# Mutating a minibinder against a Lachnospiraceae LysR substrate binding domain

The starting design was an 81-residue minibinder that laid a short strand alongside a strand of its target and rested a helix on the neighbouring hydrophobic surface. The target was a LysR substrate binding domain-containing protein from Lachnospiraceae.

Target sequence: MEYKEYKYVLKIAELGNLTKAAEELYISQPSLSHYIARVEEELGAKIFNRSTNPISLTPAGEKYYETARMILNLDKKMKKEVSEITENKSGVITLGLSHARASYILPYIMPEFHKKYPGIDIRTNEQKSSLVVLSI

Starting design: SELEAALQAFMAAVGEDTKPSFKNISSKQQKQIVADLFRLMAGYVLRNEAMPEKAEKLSEAEQNRIIDRAVDFAMRRAGLN

Modelled complex:
Amino acid sequence: MEYKEYKYVLKIAELGNLTKAAEELYISQPSLSHYIARVEEELGAKIFNRSTNPISLTPAGEKYYETARMILNLDKKMKKEVSEITENKSGVITLGLSHARASYILPYIMPEFHKKYPGIDIRTNEQKSSLVVLSI
Amino acid sequence: SELEAALQAFMAAVGEDTKPSFKNISSKQQKQIVADLFRLMAGYVLRNEAMPEKAEKLSEAEQNRIIDRAVDFAMRRAGLN
């Protein structure tokens, strides 16, 4: 079962019409019909009752529809969570902390900062004053 | 107040010295992240370094207002406002 096939079944069930579903999916009606036939063969059961107008789901089709909707929702949730992690994972801030007073504070605040911004790395640029030992 | 003046003097130096550069961080996020960093610094200094006995007498809301003003000052000094 492939991800696009879940979308095809949902669209047909929503519209009750293969031609309209194919139009919204930007594929030919013969191609859509072919994909559905493959899904039904692999499943070992009919998903749609095509003798009705609008097209309806069989009992097996109702189960497939419910499960496919859940899979697509989990995929959307996963992609959203990964995007949120990725946005916070790869940033760098370099600070010119030549003032010794400010630089010693960083260790005390970094745990709280890291909690909010776990993907942000803080670096200090001390090269011009590189021989100055930081006071604690 | 004397406490706020001490915090503002410290945060002015932070704002002038920090000159941040950024990698892989959006322009909108850059300001927010630096403001949050300065807020953590100002909060630490207020409660632990400036006049901690005077800070303890302030409500949390009063402390936050003093911190926010000092952070705004530092952000302007850093060129981020």
């Amino acid at each position: 079962m492939e991800y696009k096939e879940y979308k095809y079944v949902l669209k047909i069930a929503e519209l009750g019409n293969l031609t309209k579903a194919a139009e919204e999916l930007y594929i030919s009606q013969p191609s859509l019909s072919h994909y559905i036939a493959r899904v039904e063969e692999e499943l070992g059961a009919k998903i749609f009752n095509r003798s009705t107008n609008p097209i309806s789901l069989t009992p097996a089709g109702e189960k497939y529809y419910e499960t496919a909707r859940m899979i697509l929702n989990l995929d959307k949730k996963m992609k959203k969570e990964v995007s949120e992690i990725t946005e916070n994972k790869s940033g760098v801030i370099t600070l010119g902390l030549s003032h010794a007073r400010a630089s010693y504070i960083l260790p005390y605040i970094m745990p709280e900062f890291h909690k909010k911004y776990p993907g942000i790395d803080i670096r200090t640029n001390e090269q011009k004053s590189s021989l100055v030992v930081l006071s604690i | 107040s004397e406490l706020e003046a001490a915090l503002q003097a410290f945060m002015a130096a932070v704002g002038e010295d920090t000159k941040p550069s950024f990698k892989n961080i959006s322009s909108k996020q850059q300001k927010q992240i630096v403001a949050d960093l300065f807020r953590l610094m100002a909060g630490y200094v207020l409660r632990n370094e400036a006049m901690p006995e005077k800070a303890e007498k302030l409500s949390e809301a009063e402390q936050n207002r003093i911190i926010d003003r000092a952070v705004d000052f530092a952000m302007r000094r850093a060129g981020l406002n």

In the binder's strand, Ser21 and Lys23 formed backbone hydrogen bonds with target Thr94 and Val92. Its second helix set Ile33, Leu37, Leu40, Met41 and Tyr44 against a surface that included target Ile93, Leu95, Ile105, Ile109 and Phe113. Binder Asp36 added a salt bridge to target Lys116 and a hydrogen bond to Tyr117, while Phe10, on the first helix, met target Arg101 and Ile105.

All structures and binding changes were predicted computationally, and none was confirmed by measurement. Each step mutated the best design so far, called the template, and was compared with it.

## 1. Q32E

With Q32E applied, predicted binding was about the same. On the binder's second helix, Gln32 only grazed target Tyr117, and glutamate did likewise. A negative charge seemed to matter little at this fringe position, and the mutation was not kept.

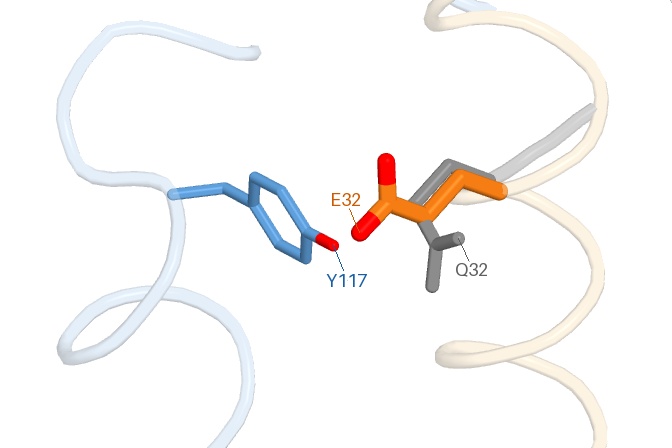
Q32E beside target Tyr117, with the old side chain in gray, the new one in orange and the target in blue. Here and below, any dashes link polar atoms that lie close in one sampled model; the description keeps to bonds found in a majority of the models.

## 2. L37I+M41H

Within the binder, L37I+M41H greatly decreased predicted affinity and was discarded. In the template's second helix, Leu37 had nestled among target Leu95, Phe113 and Ile122, and Met41 had rested on Ile109. The mutant could not be placed reliably, so its contacts were unknown. Polar histidine may have suited this greasy surface poorly, or isoleucine's branch near the backbone may have spoiled the fit, but the two were not tested separately.

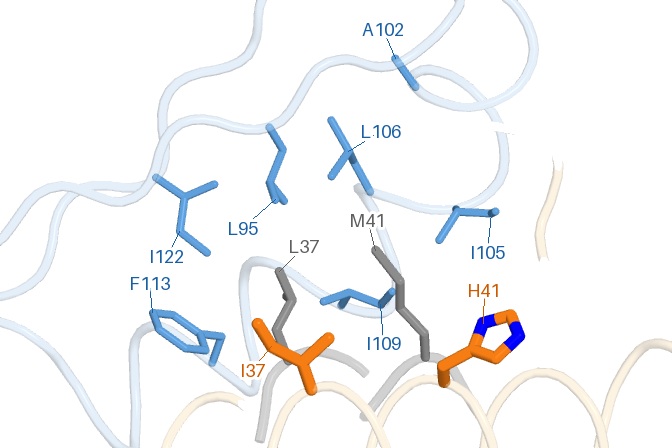
L37I+M41H among target Leu95, Ile105, Ile109, Phe113 and Ile122.

## 3. E16D+S21V

E16D+S21V strengthened the modelled interaction, and this design became the template. Binder position 16, on the first helix, had no stable target contact before or after. The binder shifted, however, and its strand pairing slid by two residues: Val21 bonded to the backbone of target Val92, while Lys19 took over Thr94. Binder Lys23 gave up Val92, and Ile25 left target Gly91 and Ile93. On the first helix, Phe10 gained target Leu97 and Asp17 gained Gly96.

Valine favors strand conformations and may have encouraged the new pairing, although neither mutation could be credited alone.

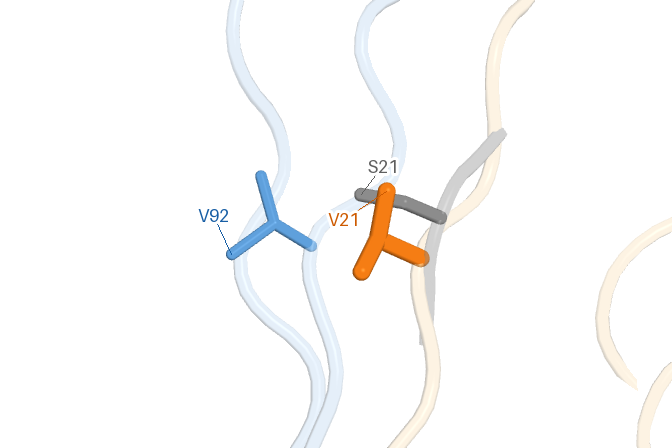
S21V beside target Val92, with the old binder laid onto the new pose.

## 4. Q29D

The binder carrying Q29D roughly matched the template in predicted binding and was not kept. Gln29, on the second helix, had hydrogen-bonded to target Lys89, which the shorter aspartate hardly reached despite its complementary charge. That bond apparently contributed little.

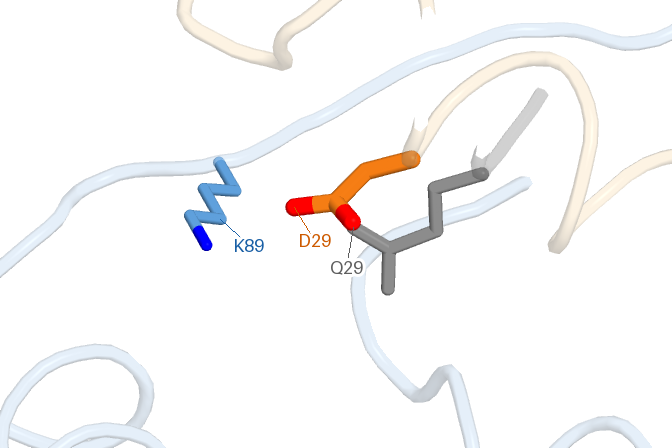
Q29D beside target Lys89.

## 5. V14Y+F38L

For V14Y+F38L, computed binding got worse, and the template stayed. On the binder's first helix, Tyr14 touched target Leu97 as valine had, but neighbouring Phe10 lost its own contact with Leu97. On the second helix, Leu38 lacked phenylalanine's faint touch on target Leu95, and the bond from Gln29 to target Lys89 disappeared. The bulky tyrosine may have crowded Phe10, though the smaller side chain at 38 could also have been responsible.

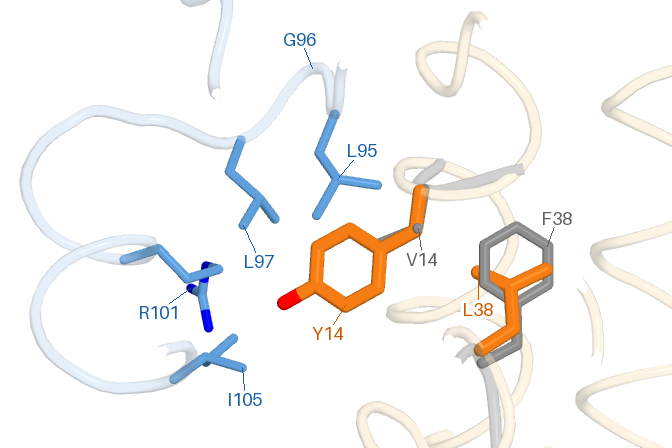
V14Y+F38L near target Leu95, Gly96, Leu97, Arg101 and Ile105.

## 6. Y44V

With Y44V applied, binding was predicted to be maintained. Tyr44, on the second helix, had lain across target Ile105 and Tyr108, whereas valine reached only Tyr108. Elsewhere, binder Asn24 gained a hydrogen bond to the backbone of target Asn88. A smaller hydrophobic side chain seemed adequate at 44, but the template retained tyrosine.

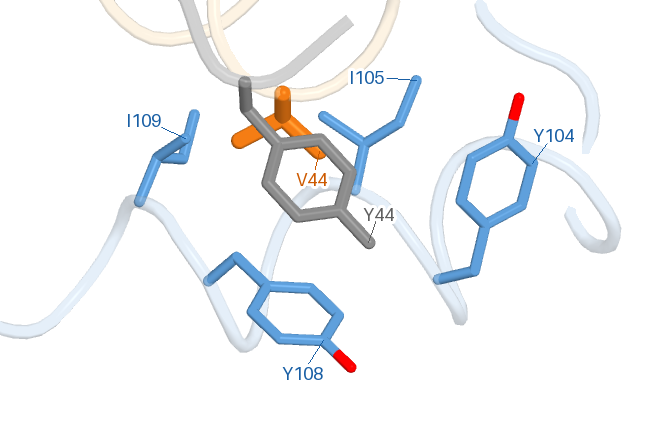
Y44V near target Tyr104, Ile105, Tyr108 and Ile109.

## 7. K19S+L40W

The K19S+L40W change did not appreciably alter predicted affinity and was not adopted. In the binder's strand, Ser19 preserved the bond to target Thr94, which used only backbone atoms. On the second helix, Trp40 kept leucine's contacts with target Ile109, Glu112 and Phe113, reached Lys116 and hydrogen-bonded to Glu112.

Binder Asn24 also engaged target Asn88, while Asp17 lost target Gly96 and Gln29 lost Lys89. There was evidently room for a large ring at 40, but the gains and losses may have cancelled.

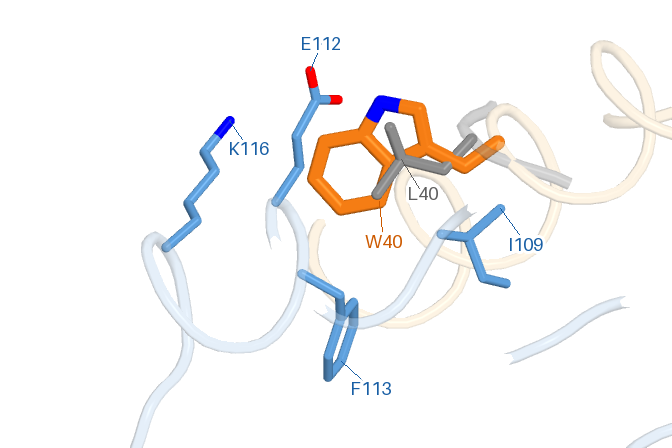
L40W among target Ile109, Glu112, Phe113 and Lys116.

## 8. V21F+V45M

V21F+V45M left the modelled interaction about as strong as before, so neither mutation was carried forward. Binder Phe21 kept the strand's backbone bond to target Val92. On the second helix, the longer Met45 settled against target Ile105, which valine had only brushed. The added hydrophobic contact brought no evident benefit in this pair.

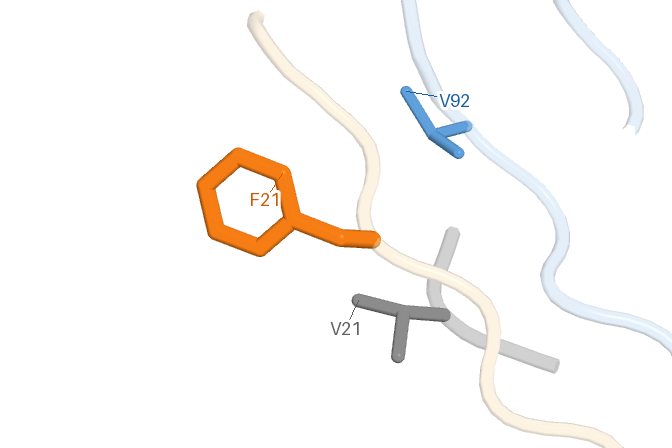
V21F beside target Val92.

## 9. K19Q+K23S

The binder carrying K19Q+K23S was on a par with the template in computed binding and did not replace it. Both strand positions kept their backbone bonds, 19 with target Thr94 and 23 with Ser90, although binder Gln29 let go of target Lys89. The pairing appeared to need neither lysine's length nor its charge.

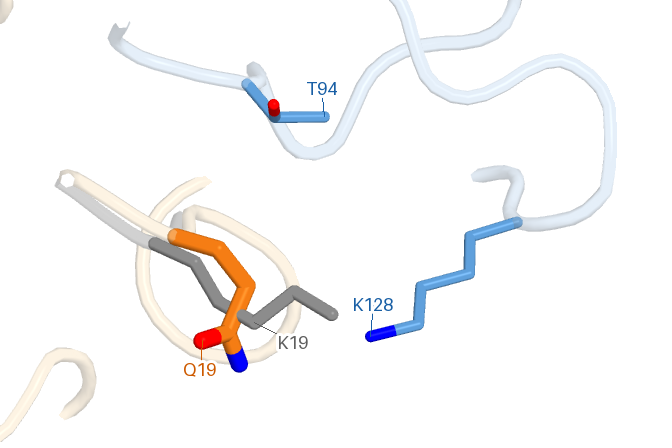
K19Q near target Thr94 and Lys128.

## 10. L37Y+L40I

When it came to L37Y+L40I, predicted binding got worse, and the pair was dropped. On the second helix, Tyr37 retained target Ile93, Phe113 and Ile122 but exchanged Leu95 for Ile109, while Ile40 had the same partners as leucine. Binder Met41 also lost target Leu95, and Phe10 traded target Leu97 for Ala102. New hydrogen bonds ran from binder Asp17 to target Ser98 and from Asn24 to target Asn88.

A larger, hydroxyl-bearing ring in the hydrophobic centre was a plausible cause, though the isoleucine could not be ruled out.

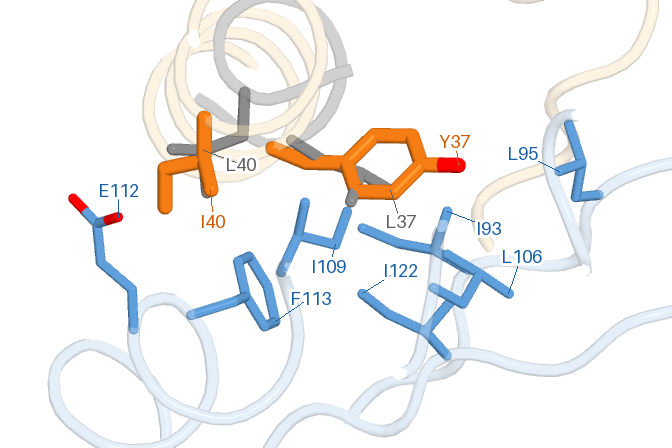
L37Y+L40I among target Ile93, Leu95, Ile109, Glu112, Phe113 and Ile122.

## 11. T18F+V21M

With T18F+V21M applied, predicted binding was reduced, and the template stood. Thr18, in the loop before the binder's strand, had hydrogen-bonded to the backbone of target Gly96. Phenylalanine, which has no hydroxyl, instead lay against target Ile93 and Leu95, and binder Leu37 lost Leu95. Met21 preserved the strand bond to target Val92.

Binder Asn24 and Tyr44 gained bonds to the backbones of target Asn88 and Tyr104, while Gln29 lost its bond to Lys89. The ring at 18 may have removed a useful polar anchor and intruded on Leu37, but its effect was not isolated.

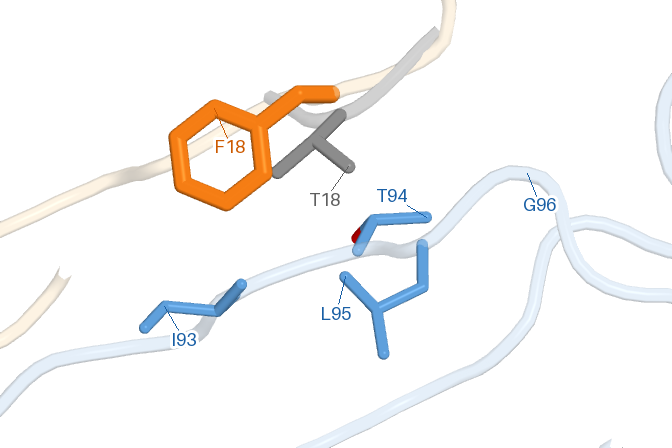
T18F near target Ile93, Thr94, Leu95 and Gly96.

## 12. V14P+L40F

Within the binder, V14P+L40F decreased modelled affinity and was discarded. Val14 had touched target Leu97, whereas proline made no lasting contact, and the binder shifted on the target. Phe40 still met target Ile109, Glu112 and Phe113. Because proline disrupts helices and position 40 had accommodated tryptophan, a disturbed first helix was the likelier explanation, though an unproven one.

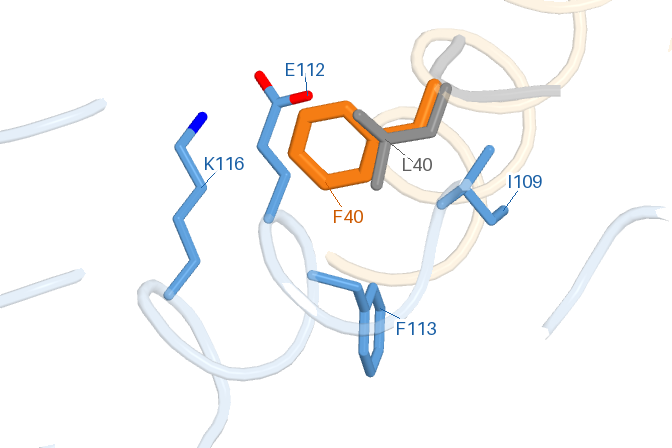
L40F among target Ile109, Glu112, Phe113 and Lys116, with the old binder laid onto the new pose.

## 13. N24E

N24E left the predicted strength of the interaction essentially alone and was not kept. Asn24, in the loop after the binder's strand, had skimmed target Asn88 and Lys89. Glutamate found no consistent partner despite the nearby lysine, and binder Gln29 lost its bond to that residue. These peripheral polar contacts seemed dispensable.

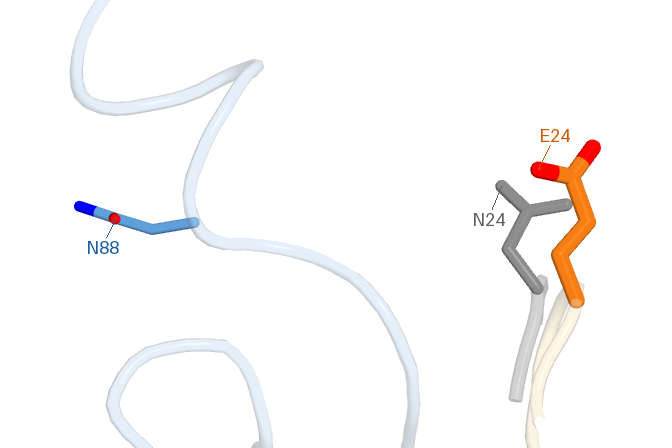
N24E near target Asn88.

## 14. I25M+A50G

The binder carrying I25M+A50G was expected to bind about as well as the template, which remained in place. Both mutations lay in loops. Met25 kept isoleucine's contact with target Lys89 and added Ser90, while Gln29 again lost its bond. Position 50 had no stable target contact as alanine or glycine, which probably explained its tolerance.

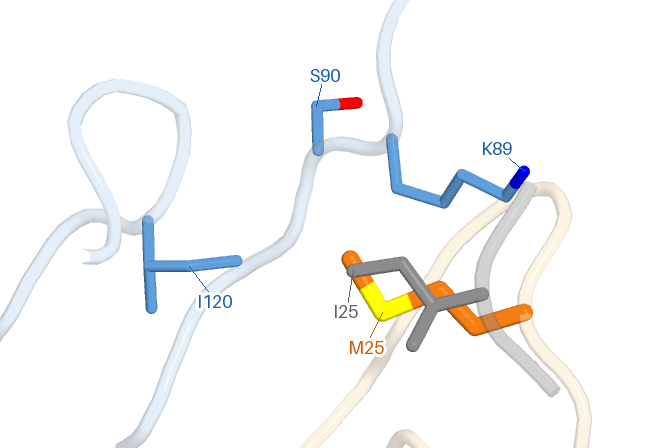
I25M near target Lys89, Ser90 and Ile120.

## 15. P20A

For P20A, computed binding stayed about where it was. In the binder's strand, Pro20 had made only glancing contact with target Val92 and Ile93, and alanine sat more fully against Ile93. Proline often distorts strands, but it seemed to do no harm here and stayed in the template.

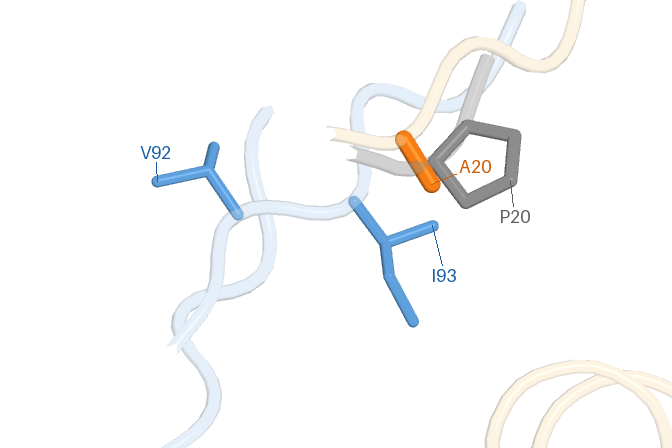
P20A beside target Val92 and Ile93.

## 16. M41L

With M41L applied, predicted binding was enhanced, and this design became the template. On the second helix, Met41 had contacted target Leu95. Leucine instead lay against Ile105, and binder Phe38 closed onto Leu95, so both hydrophobic target residues were covered. Leucine's branched, less flexible side chain probably allowed a snugger fit. The improvement came despite the loss of the bond between binder Gln29 and target Lys89.

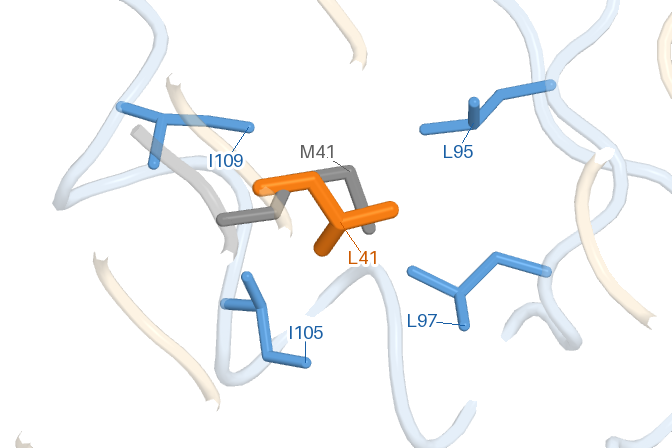
M41L among target Leu95, Leu97, Ile105 and Ile109.

## 17. I25W+V45I

The I25W+V45I change made little difference to predicted affinity and was not adopted. In the binder's loop, Trp25 retained target Lys89, reached Glu84 and Ile120, and hydrogen-bonded to the backbone of Ser90. On the second helix, Ile45 only grazed target Ile105, as valine had. The contacts did not explain why the broader footprint brought no gain.

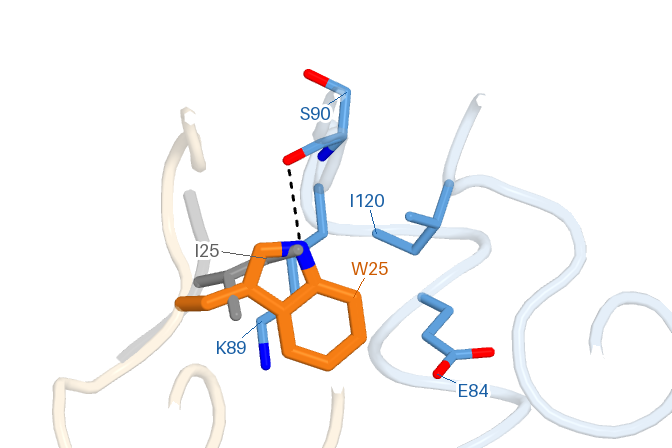
I25W among target Glu84, Lys89, Ser90 and Ile120.

## 18. A9R

The binder carrying A9R roughly matched the template in modelled binding and was not kept. Neither alanine nor arginine at this first-helix position engaged the target consistently, so the added charge probably had little to act on.

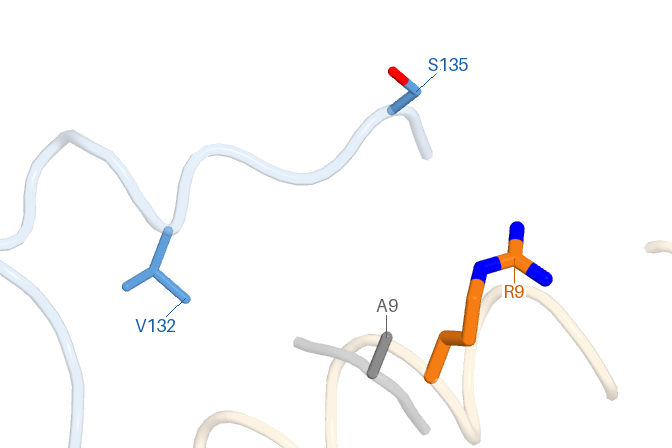
A9R with target Val132 and Ser135.

## The final design and what the target wants

The best design came from step 16 and carried E16D+S21V+M41L. It was predicted to bind far better than the starting design, with a confidently modelled interface.

Final design: SELEAALQAFMAAVGDDTKPVFKNISSKQQKQIVADLFRLLAGYVLRNEAMPEKAEKLSEAEQNRIIDRAVDFAMRRAGLN

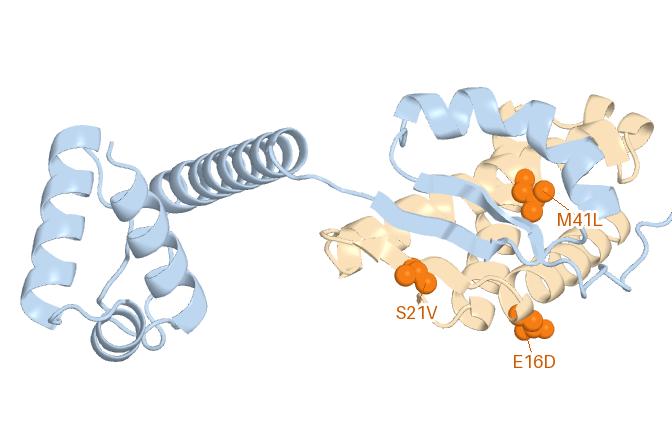
The final complex, with the target in pale blue, the binder in pale orange and the side chains changed by E16D+S21V+M41L as orange spheres.

The predictions favored a binder strand whose positions 19, 21 and 23 paired with target Thr94, Val92 and Ser90. These backbone bonds survived varied side chains. Beside them, binder Phe22 covered target Ile93 and Ile120, Thr18 hydrogen-bonded to Gly96, and Phe10 and Val14 rested on the target loop around Gly96 and Leu97.

They also favored a hydrophobic face on the binder's second helix, built from Ile33, Leu37, Phe38, Leu40, Leu41 and Tyr44. Leucine at 41 was the only improvement traced to a single mutation, while 40 tolerated tryptophan and 44 tolerated valine. At the margins, binder Asp36 engaged target Lys116 and Tyr117, and Glu49 bonded to target Tyr104, though neither was varied.

The predictions disfavored designs with tyrosine or proline at binder position 14, phenylalanine at 18, isoleucine or tyrosine at 37, or histidine at 41, although each was tested only alongside another mutation. Added bulk or charge at the periphery changed little, which suggested that this target rewards strand pairing and well-fitted hydrophobic side chains at the centre of the interface.